User: Which surface of the target does this minibinder cover? The target is an LpxI N-terminal domain-containing protein from Fretibacterium, possibly a single domain of it.

Target sequence: MTDPIAGAPIALIAGEGALPEAIARKLAEAGEAPLVLAVRDDLEALAPFARRLVRLRWPSLGRGVREMRRFGAGRVIMAGWIPKRVIYFLPLLFDRLSRSVLAGSLMDDHSLLGAVVRALEREGFSVIPY

Starting binder: SKDSKLVKATKKVLNKNIKKLKKMTGPVTRDEVGDIRSDIVEAFAAQPEISKELKKVMKLFQNKYIPKLSKAIGSPKKVIKALKEFIKDLEKL

Predicted structure:
Amino acid sequence: MTDPIAGAPIALIAGEGALPEAIARKLAEAGEAPLVLAVRDDLEALAPFARRLVRLRWPSLGRGVREMRRFGAGRVIMAGWIPKRVIYFLPLLFDRLSRSVLAGSLMDDHSLLGAVVRALEREGFSVIPY
Amino acid sequence: SKDSKLVKATKKVLNKNIKKLKKMTGPVTRDEVGDIRSDIVEAFAAQPEISKELKKVMKLFQNKYIPKLSKAIGSPKKVIKALKEFIKDLEKL
């Protein structure tokens, strides 16, 4: 059985580092130039490979979801790293996300990433590992 | 009585958004409320360190004002009210 969202446009949530550029380049070369949601200052390295480029100075999940819907994205890749100081503030960008999920040890990178993935999946996107 | 650097920066963002909301002639969208949240987080992230005061302000924002802002989507008056309440809470710290 084929993946029901295979071939749907791809959104790339691009953090710091070289990996987001490498992924965007491969997607563009395969004819699937993505929506790039850049959570970084340097956009120049990503721009040649993006079908659309949106800078999210802070990774606002709600803003990201709306941009992905406008693009028609069905698949999402998250790539690169986000400085730990920035990760510390990410829970403040979730709307009514469960307070019990965010409390205590939720501030570690793994737990927070899982919460973001679950939120994206709840909104109907397929999060693809990189 | 005297506002810390954090409280001053946060109040500046809150007042800026109150002024913008007072000029609106229609419902405030989810995107626009999201932008207000991002502005507030920007003020927190601009602080040089994660102080005890910053942790207190973040918990206040997360526990009280994020839910109020979410419920206020659509109504500039409700958003303004929430931001003004936040200002008053900040002045008590």
């Amino acid at each position: 059985m084929t993946d029901p969202i295979a071939g749907a446009p791809i959104a790339l949530i691009a953090g710091e580092g070289a990996l987001p550029e490498a992924i965007a380049r491969k997607l563009a070369e395969a004819g699937e130039a993505p929506l790039v949601l850049a959570v970084r200052d340097d956009l120049e390295a990503l721009a040649p490979f993006a079908r659309r480029l949106v800078r999210l100075r802070w990774p606002s999940l709600g803003r990201g979801v709306r941009e992905m819907r406008r693009f028609g994205a069905g698949r999402v890749i998250m790539a690169g790293w986000i400085p730990k100081r920035v990760i510390y503030f990410l829970p403040l960008l979730f709307d009514r996300l469960s307070r019990s999920v965010l409390a205590g040890s939720l501030m570690d990178d793994h737990s927070l990433l899982g919460a973001v993935v679950r939120a994206l999946e709840r909104e109907g996107f397929s999060v693809i590992p990189y | 009585s005297k506002d810390s650097k954090l409280v001053k920066a946060t109040k500046k963002v809150l007042n800026k958004n109150i002024k913008k909301l007072k000029k609106m002639t229609g419902p405030v969208t989810r995107d626009e409320v999201g932008d207000i949240r991002s502005d507030i987080v920007e003020a927190f992230a601009a602080q040089p360190e994660i102080s005890k005061e910053l942790k207190k302000v973040m918990k206040l924002f997360q526990n009280k004002y994020i839910p109020k802002l979410s419920k206020a989507i659509g109504s500039p008056k409700k958003v303004i009210k929430a931001l003004k309440e936040f200002i008053k809470d900040l002045e008590k710290l």

Advisor: The binder's second and third helices and their connecting loop cover a hydrophobic patch formed by the target's Trp58, Tyr88, Phe89, Leu92, Leu93 and Phe94. The target's Arg57, Arg66, Arg85 and Asp95 border it. All structures and outcomes here are computed, not measured.

User: With the starting binder as the template, would it bind better or worse after E42W+E49Y+I50W+K71W?

Advisor: Worse, the prediction suggests, and no reliable pose emerges. The binder's Glu42 forms a salt bridge with target Arg57, which tryptophan cannot do. Tryptophan may also be too bulky where binder Ile50 meets target Tyr88 and Phe89.

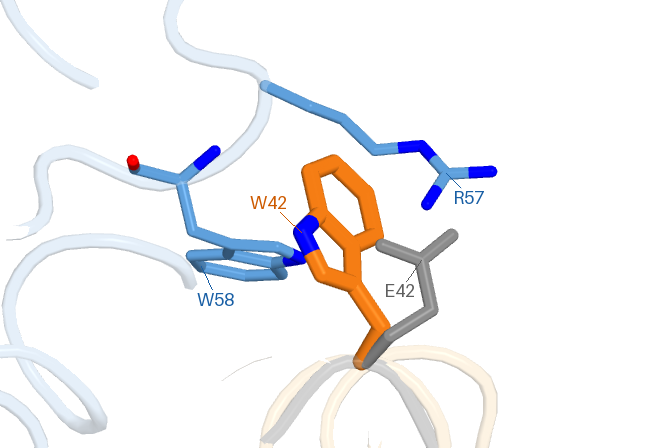
E42W beside target Arg57 and Trp58, overlaid on the template's pose, with the old side chain gray, the new one orange and target residues blue. Here and below, any dashes link polar atoms that lie close in one sampled model; the text counts only contacts that most of the models share.

User: Hypothetically, would F44Y+Q47N+I50A+N63V make it worse at binding or better?

Advisor: Worse, as modelled, with its placement uncertain. The binder's Phe44 and Ile50 both lean on target Phe89. Adding a hydroxyl to one and shortening the other plausibly spoils that hydrophobic fit.

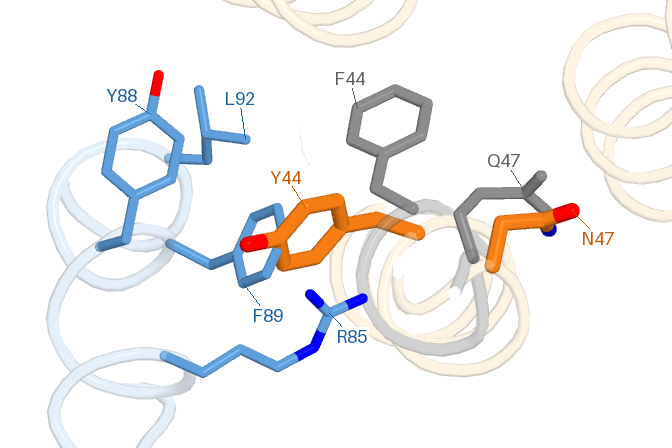
F44Y and Q47N on the template's pose, near target Arg85, Tyr88, Phe89 and Leu92.

User: What does S38T+F44V+I66V+P67I do to binding?

Advisor: It weakens predicted binding and leaves the pose unresolved. The binder's Phe44 and Ile66 both rest against target Leu92, so smaller valines may cover it less well, though no replacement is isolated.

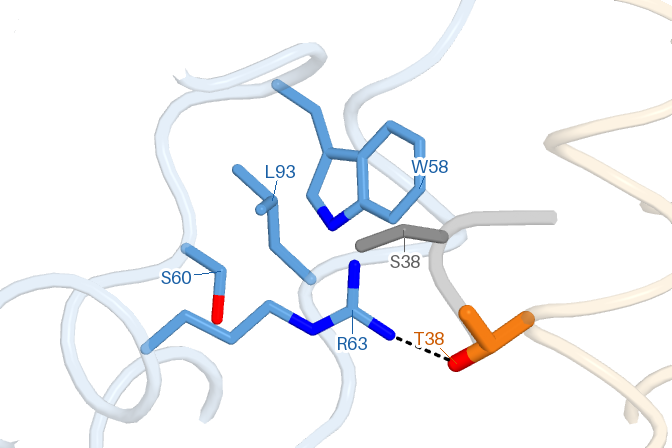
S38T with target Trp58, Ser60, Arg63 and Leu93.

User: Is the R30L+R37K+E42F+E49D variant a stronger binder?

Advisor: No, it is predicted to be weaker, with no dependable pose. The binder's Arg30 and Arg37 pair with target Asp95, and its Glu42 with target Arg57. Leucine and phenylalanine cannot make salt bridges, while lysine keeps the charge but offers fewer hydrogen bonds.

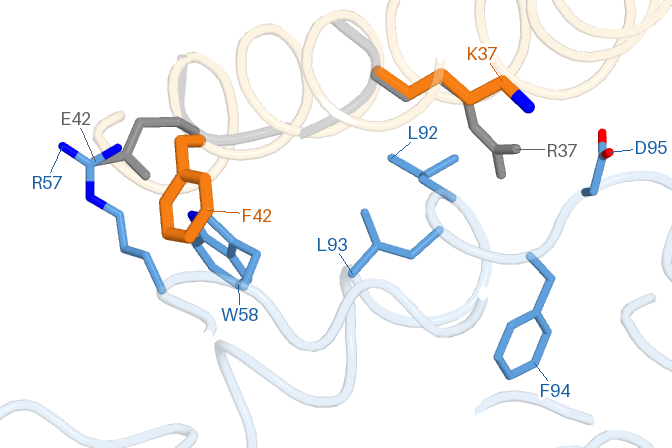
E42F and R37K on the template's pose, near target Arg57, Trp58, Phe94 and Asp95.

User: Would it bind better or worse after just E42F+E49D?

Advisor: Worse again in the prediction, which settles on no pose, so this pair is enough to do harm. The binder's Glu49 only grazes target Arg85, making the lost charge at 42 a suspect, but the two effects aren't separated.

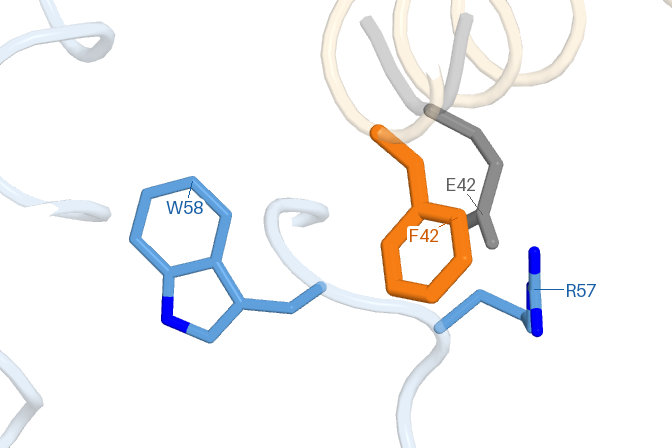
E42F beside target Arg57 and Trp58.

User: Hypothetically, would R30F+E42W+F44Q+M58I make binding worse or better?

Advisor: Worse, by prediction, and the docking is unclear. The binder gives up the charges that pair with target Asp95 and Arg57. Its Phe44 also turns polar beside target Phe89 and Leu92, probably a poor match.

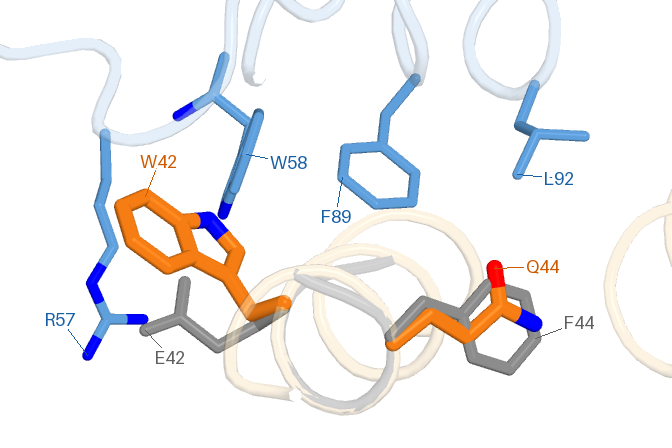
E42W and F44Q on the template's pose, near target Arg57, Trp58, Phe89 and Leu92.

User: What does E42F+Q47Y+F61V+P67Q do?

Advisor: Nothing notable; predicted binding holds steady, and the template stays. The binder's Phe42 lies against target Arg57 and Trp58, Tyr47 keeps the backbone hydrogen bond to target Arg85, and Val61 still touches target Leu92. The salt bridge from 42 goes, but binder Asp39 now pairs with target Arg57, and binder Asp35 with target Arg63. These may compensate, so an acid at 42 isn't always required.

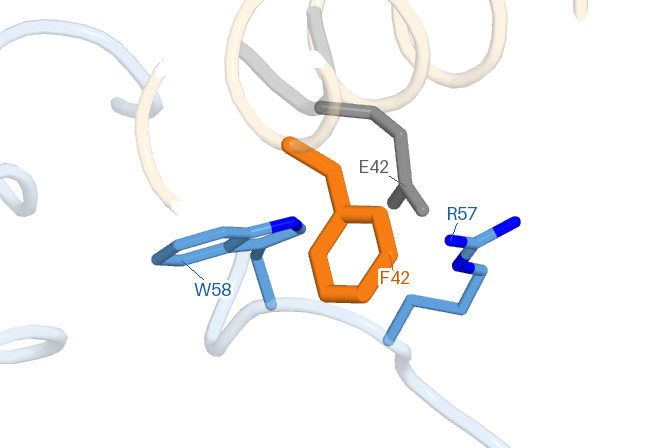
E42F against target Arg57 and Trp58.

User: Is the F44E+I50E variant a stronger binder?

Advisor: No, it is expected to be weaker, and no clear pose forms. Both of the binder's original side chains sit against target Phe89. Burying glutamates there would strip water from their charges, a likely penalty.

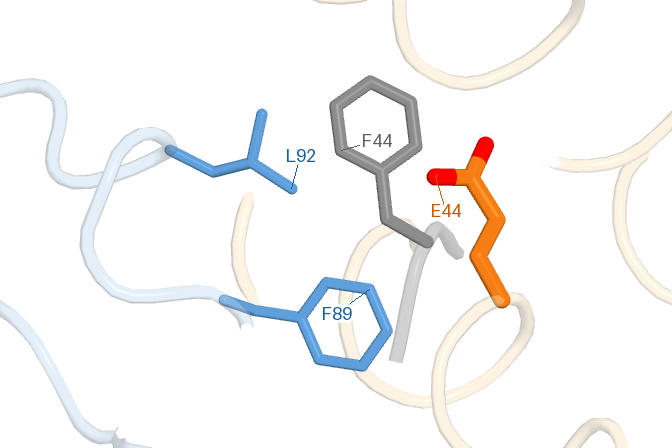
F44E beside target Phe89 and Leu92.

User: Would it bind better or worse after D31S+Q47M+E49W+I66L?

Advisor: Worse, apparently, with no trustworthy pose in the model. The binder loses the acids Asp31 and Glu49 near target Arg66 and Arg85, and its contact with target Leu92 changes shape at 66. The old contacts single out no cause.

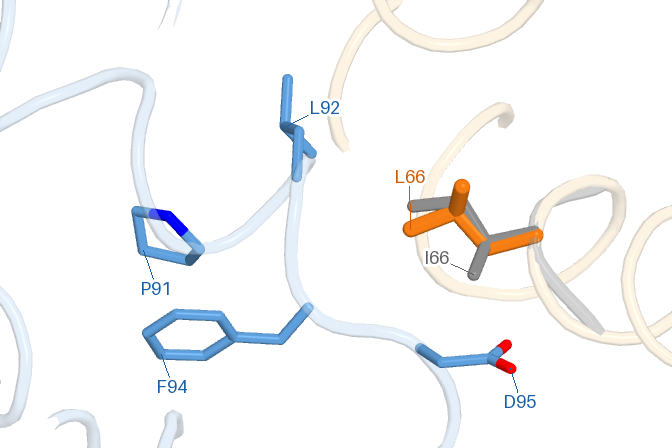
I66L on the template's pose, near target Pro91, Leu92, Phe94 and Asp95.

User: Hypothetically, would R37I+E42A+E49Y+L54W make binding worse or better?

Advisor: Worse, as computed, leaving the binder's position in doubt. Isoleucine and alanine cannot keep the salt bridges to target Asp95 and Arg57. Tryptophan may also crowd target Phe89, which binder Leu54 touches.

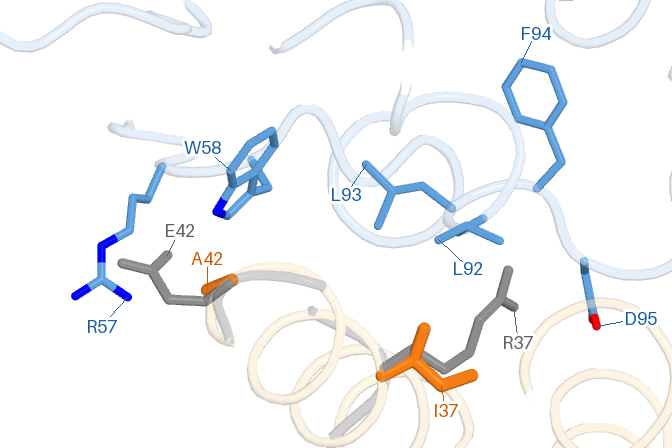
R37I and E42A on the template's pose, near target Arg57, Trp58, Phe94 and Asp95.

User: What does D31K+A46D+P48V+I50L do to binding?

Advisor: It weakens binding in the model, and the pose is uncertain. The binder's Lys31 would put positive charge beside target Arg66, while Leu50 would alter the fit against target Tyr88 and Phe89. Either could contribute.

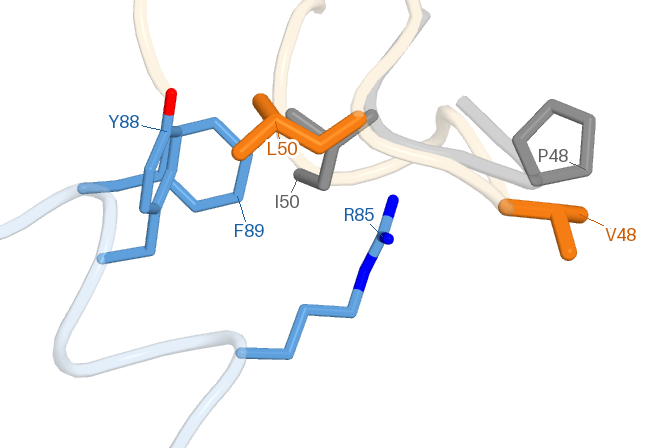
I50L and P48V on the template's pose, near target Arg85, Tyr88 and Phe89.

User: Is the S38A+M58H+Q62S+N63A variant a stronger binder?

Advisor: No, it is predicted to be weaker, without a convincing pose. The binder's flexible Met58 nestles against target Tyr88, Phe89 and Leu92. A rigid, more polar histidine may fit badly, and serine at 62 may fall short of target Leu92.

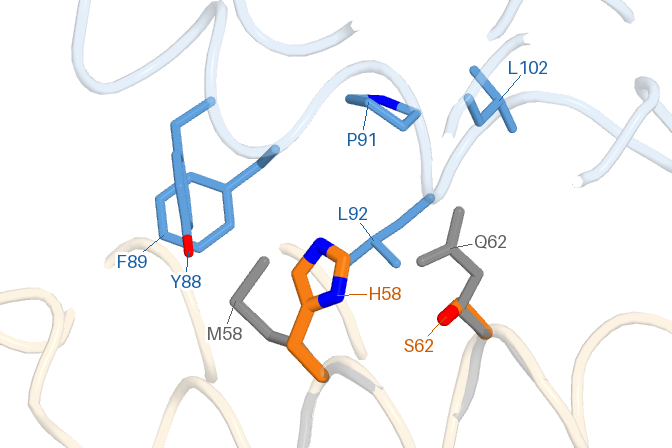
M58H and Q62S on the template's pose, near target Tyr88, Phe89, Pro91 and Leu92.

User: Would it bind better or worse after R37I+V41P+I50R+I66K?

Advisor: Worse, according to the prediction, which cannot place it reliably. Proline at 41 probably disrupts the binder's second helix, and positive charges replace the isoleucines touching target Tyr88, Phe89 and Leu92.

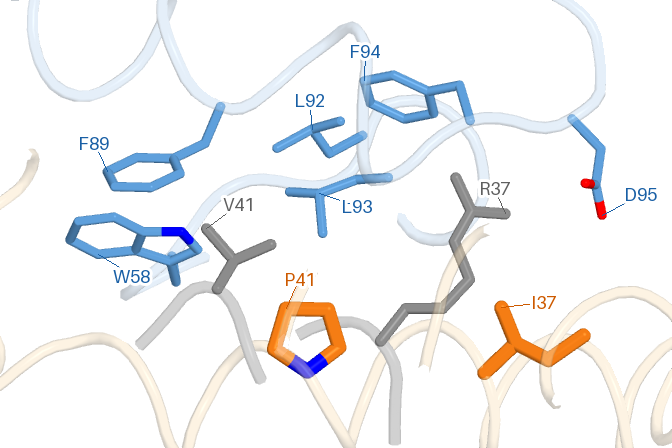
V41P and R37I with target Trp58, Phe89, Leu92 and Asp95.

User: Hypothetically, would G34A+S38D+Q62K+I66V make binding worse or better?

Advisor: Better, as modelled, and this becomes the template. The pose shifts. Where binder Ser38 made only glancing contact, Asp38 forms a salt bridge with target Arg66, and binder Asp35 pairs with target Arg63 and Arg70. The binder's Lys62 adds a hydrogen bond to the backbone of target Pro91, and position 66 moves from target Leu92 to Phe94. Binder Arg37 loses its bridge to target Asp95. Matching acids to the arginines plausibly outweighs that, though the credit belongs to the set.

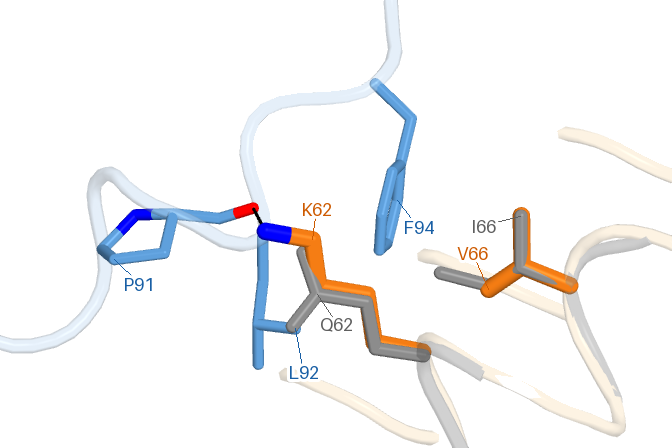
Q62K and I66V near target Pro91, Leu92 and Phe94, with the old binder overlaid on the new pose.

User: What does V41G+E42D do?

Advisor: It greatly strengthens predicted binding, and both replacements enter the template. The binder's Val41 presses on target Trp58 and Leu92, whereas Gly41 only brushes Trp58. Its shorter Asp42 keeps the bridge to target Arg57 but drops Glu42's backbone hydrogen bonds. Meanwhile, binder Asp38 gains hydrogen bonds to target Trp58 and Ser60. Smaller residues may let the helix seat more closely.

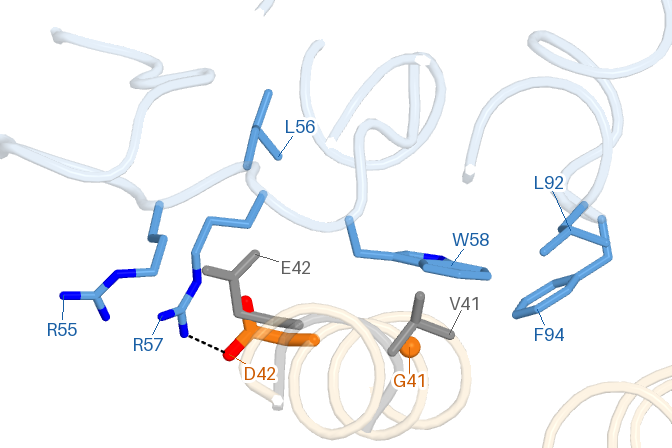
E42D and V41G with target Arg57, Trp58, Leu92 and Phe94.

User: Is the D31G+A34V+D42G+I50V variant a stronger binder?

Advisor: No, it is predicted to be far weaker, with no credible pose. Glycines remove the binder's acids beside target Arg66 and Arg57 and may loosen the helix. Valine at 50 also offers less surface to target Tyr88 and Phe89.

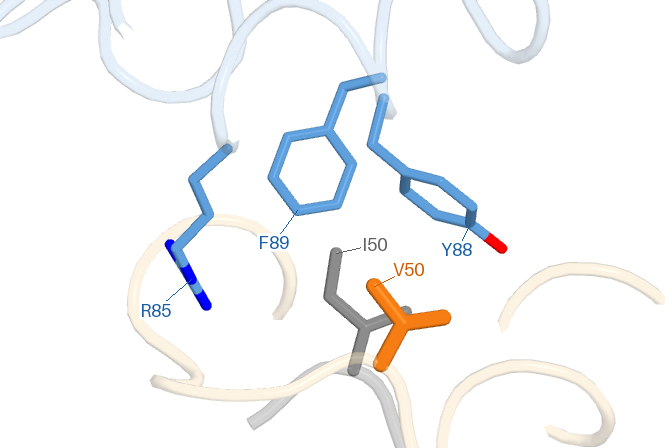
I50V on the template's pose, near target Arg85, Tyr88 and Phe89.

User: Would it bind better or worse after L14A+K20A+G26K+K55M?

Advisor: Better, the model indicates, making this the new template. The binder's Lys55 merely skims target Tyr88, but Met55 settles on target Leu92, and binder Phe44 and Met58 gain contact with target Trp58. Methionine's uncharged chain likely suits this patch. The other replaced positions make no lasting target contact, though they could act indirectly.

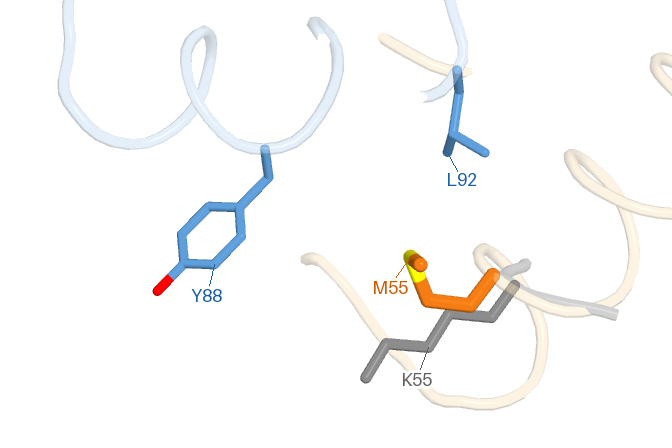
K55M beside target Tyr88 and Leu92.

User: Hypothetically, would R37M+G41V+D42E+K92N make binding worse or better?

Advisor: Far worse, by prediction. The binder's Met37 touches target Phe94 as arginine does, and position 92 stays off the interface. Its Val41 and Glu42 regain their contacts around target Arg57 and Trp58, but binder Asp38 loses its packing against target Trp58 and its hydrogen bond to target Ser60. This supports the idea that bulk at 41 and 42 hinders seating.

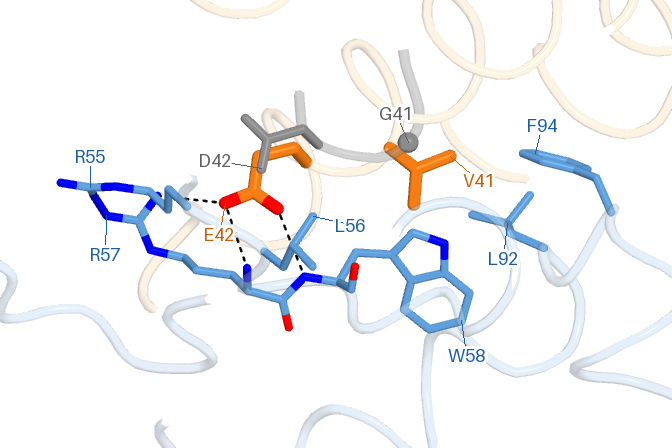
D42E and G41V with target Arg57, Trp58, Leu92 and Phe94.

User: What does A46I+F61W do to binding?

Advisor: It weakens predicted binding. The binder's Ile46 presses on target Arg57, which alanine hardly reaches, and Trp61 keeps phenylalanine's contact with target Phe94. However, binder Asp42 loses its bridge to target Arg57, and binder Met55 and Met58 lose contact with target Leu92 and Trp58, respectively. The added bulk may displace them.

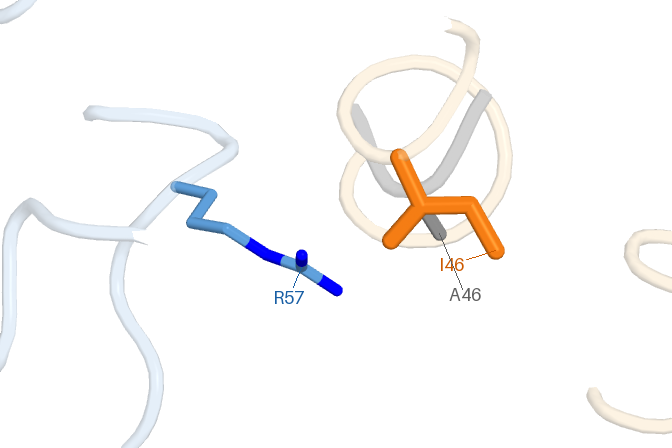
A46I beside target Arg57.

User: Which design is best overall?

Advisor: The template carrying G34A+S38D+Q62K+I66V, V41G+E42D and L14A+K20A+G26K+K55M. Its interface is confidently modelled, and it is predicted to bind far better than the starting binder.

Final binder: SKDSKLVKATKKVANKNIKALKKMTKPVTRDEVADIRDDIGDAFAAQPEISKELMKVMKLFKNKYVPKLSKAIGSPKKVIKALKEFIKDLEKL

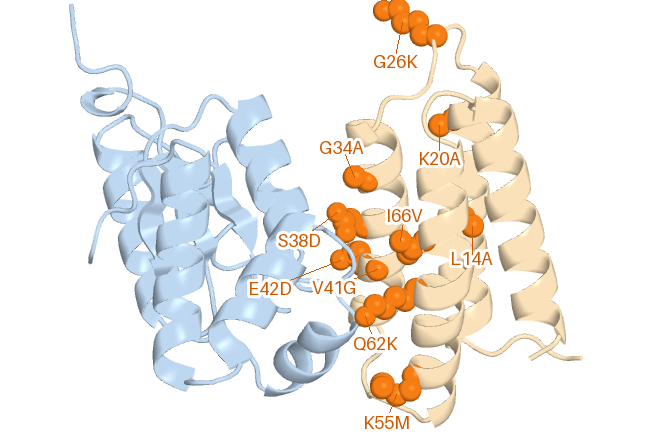
The final complex, with the target pale blue, the binder pale orange and side chains that differ from the start as orange spheres.

User: What does this target want from a binder?

Advisor: The predictions favor acids along the binder's second helix. Its Asp35, Asp38 and Asp39 engage the cluster formed by target Arg63, Arg66 and Arg70, and its Asp42 pairs with target Arg57. Small residues at 41 and 42, glycine and aspartate together, seem to help binder Asp38 reach target Trp58 and Ser60.

They also favor hydrophobic side chains at binder positions 44, 50, 55, 58, 61 and 66, covering target Trp58, Tyr88, Phe89, Leu92 and Phe94. At the edges, binder Lys62 bonds to the backbone of target Pro91, and the binder's backbone at 45 and 47 holds target Arg85.

They disfavor charges at binder positions 44 and 50 and, in the final pose, extra bulk at 41 and 42 or at 46 and 61. Proline within the second helix and positive charge facing the arginines also look risky. Since the replacements come in groups, these preferences are inferences about combinations.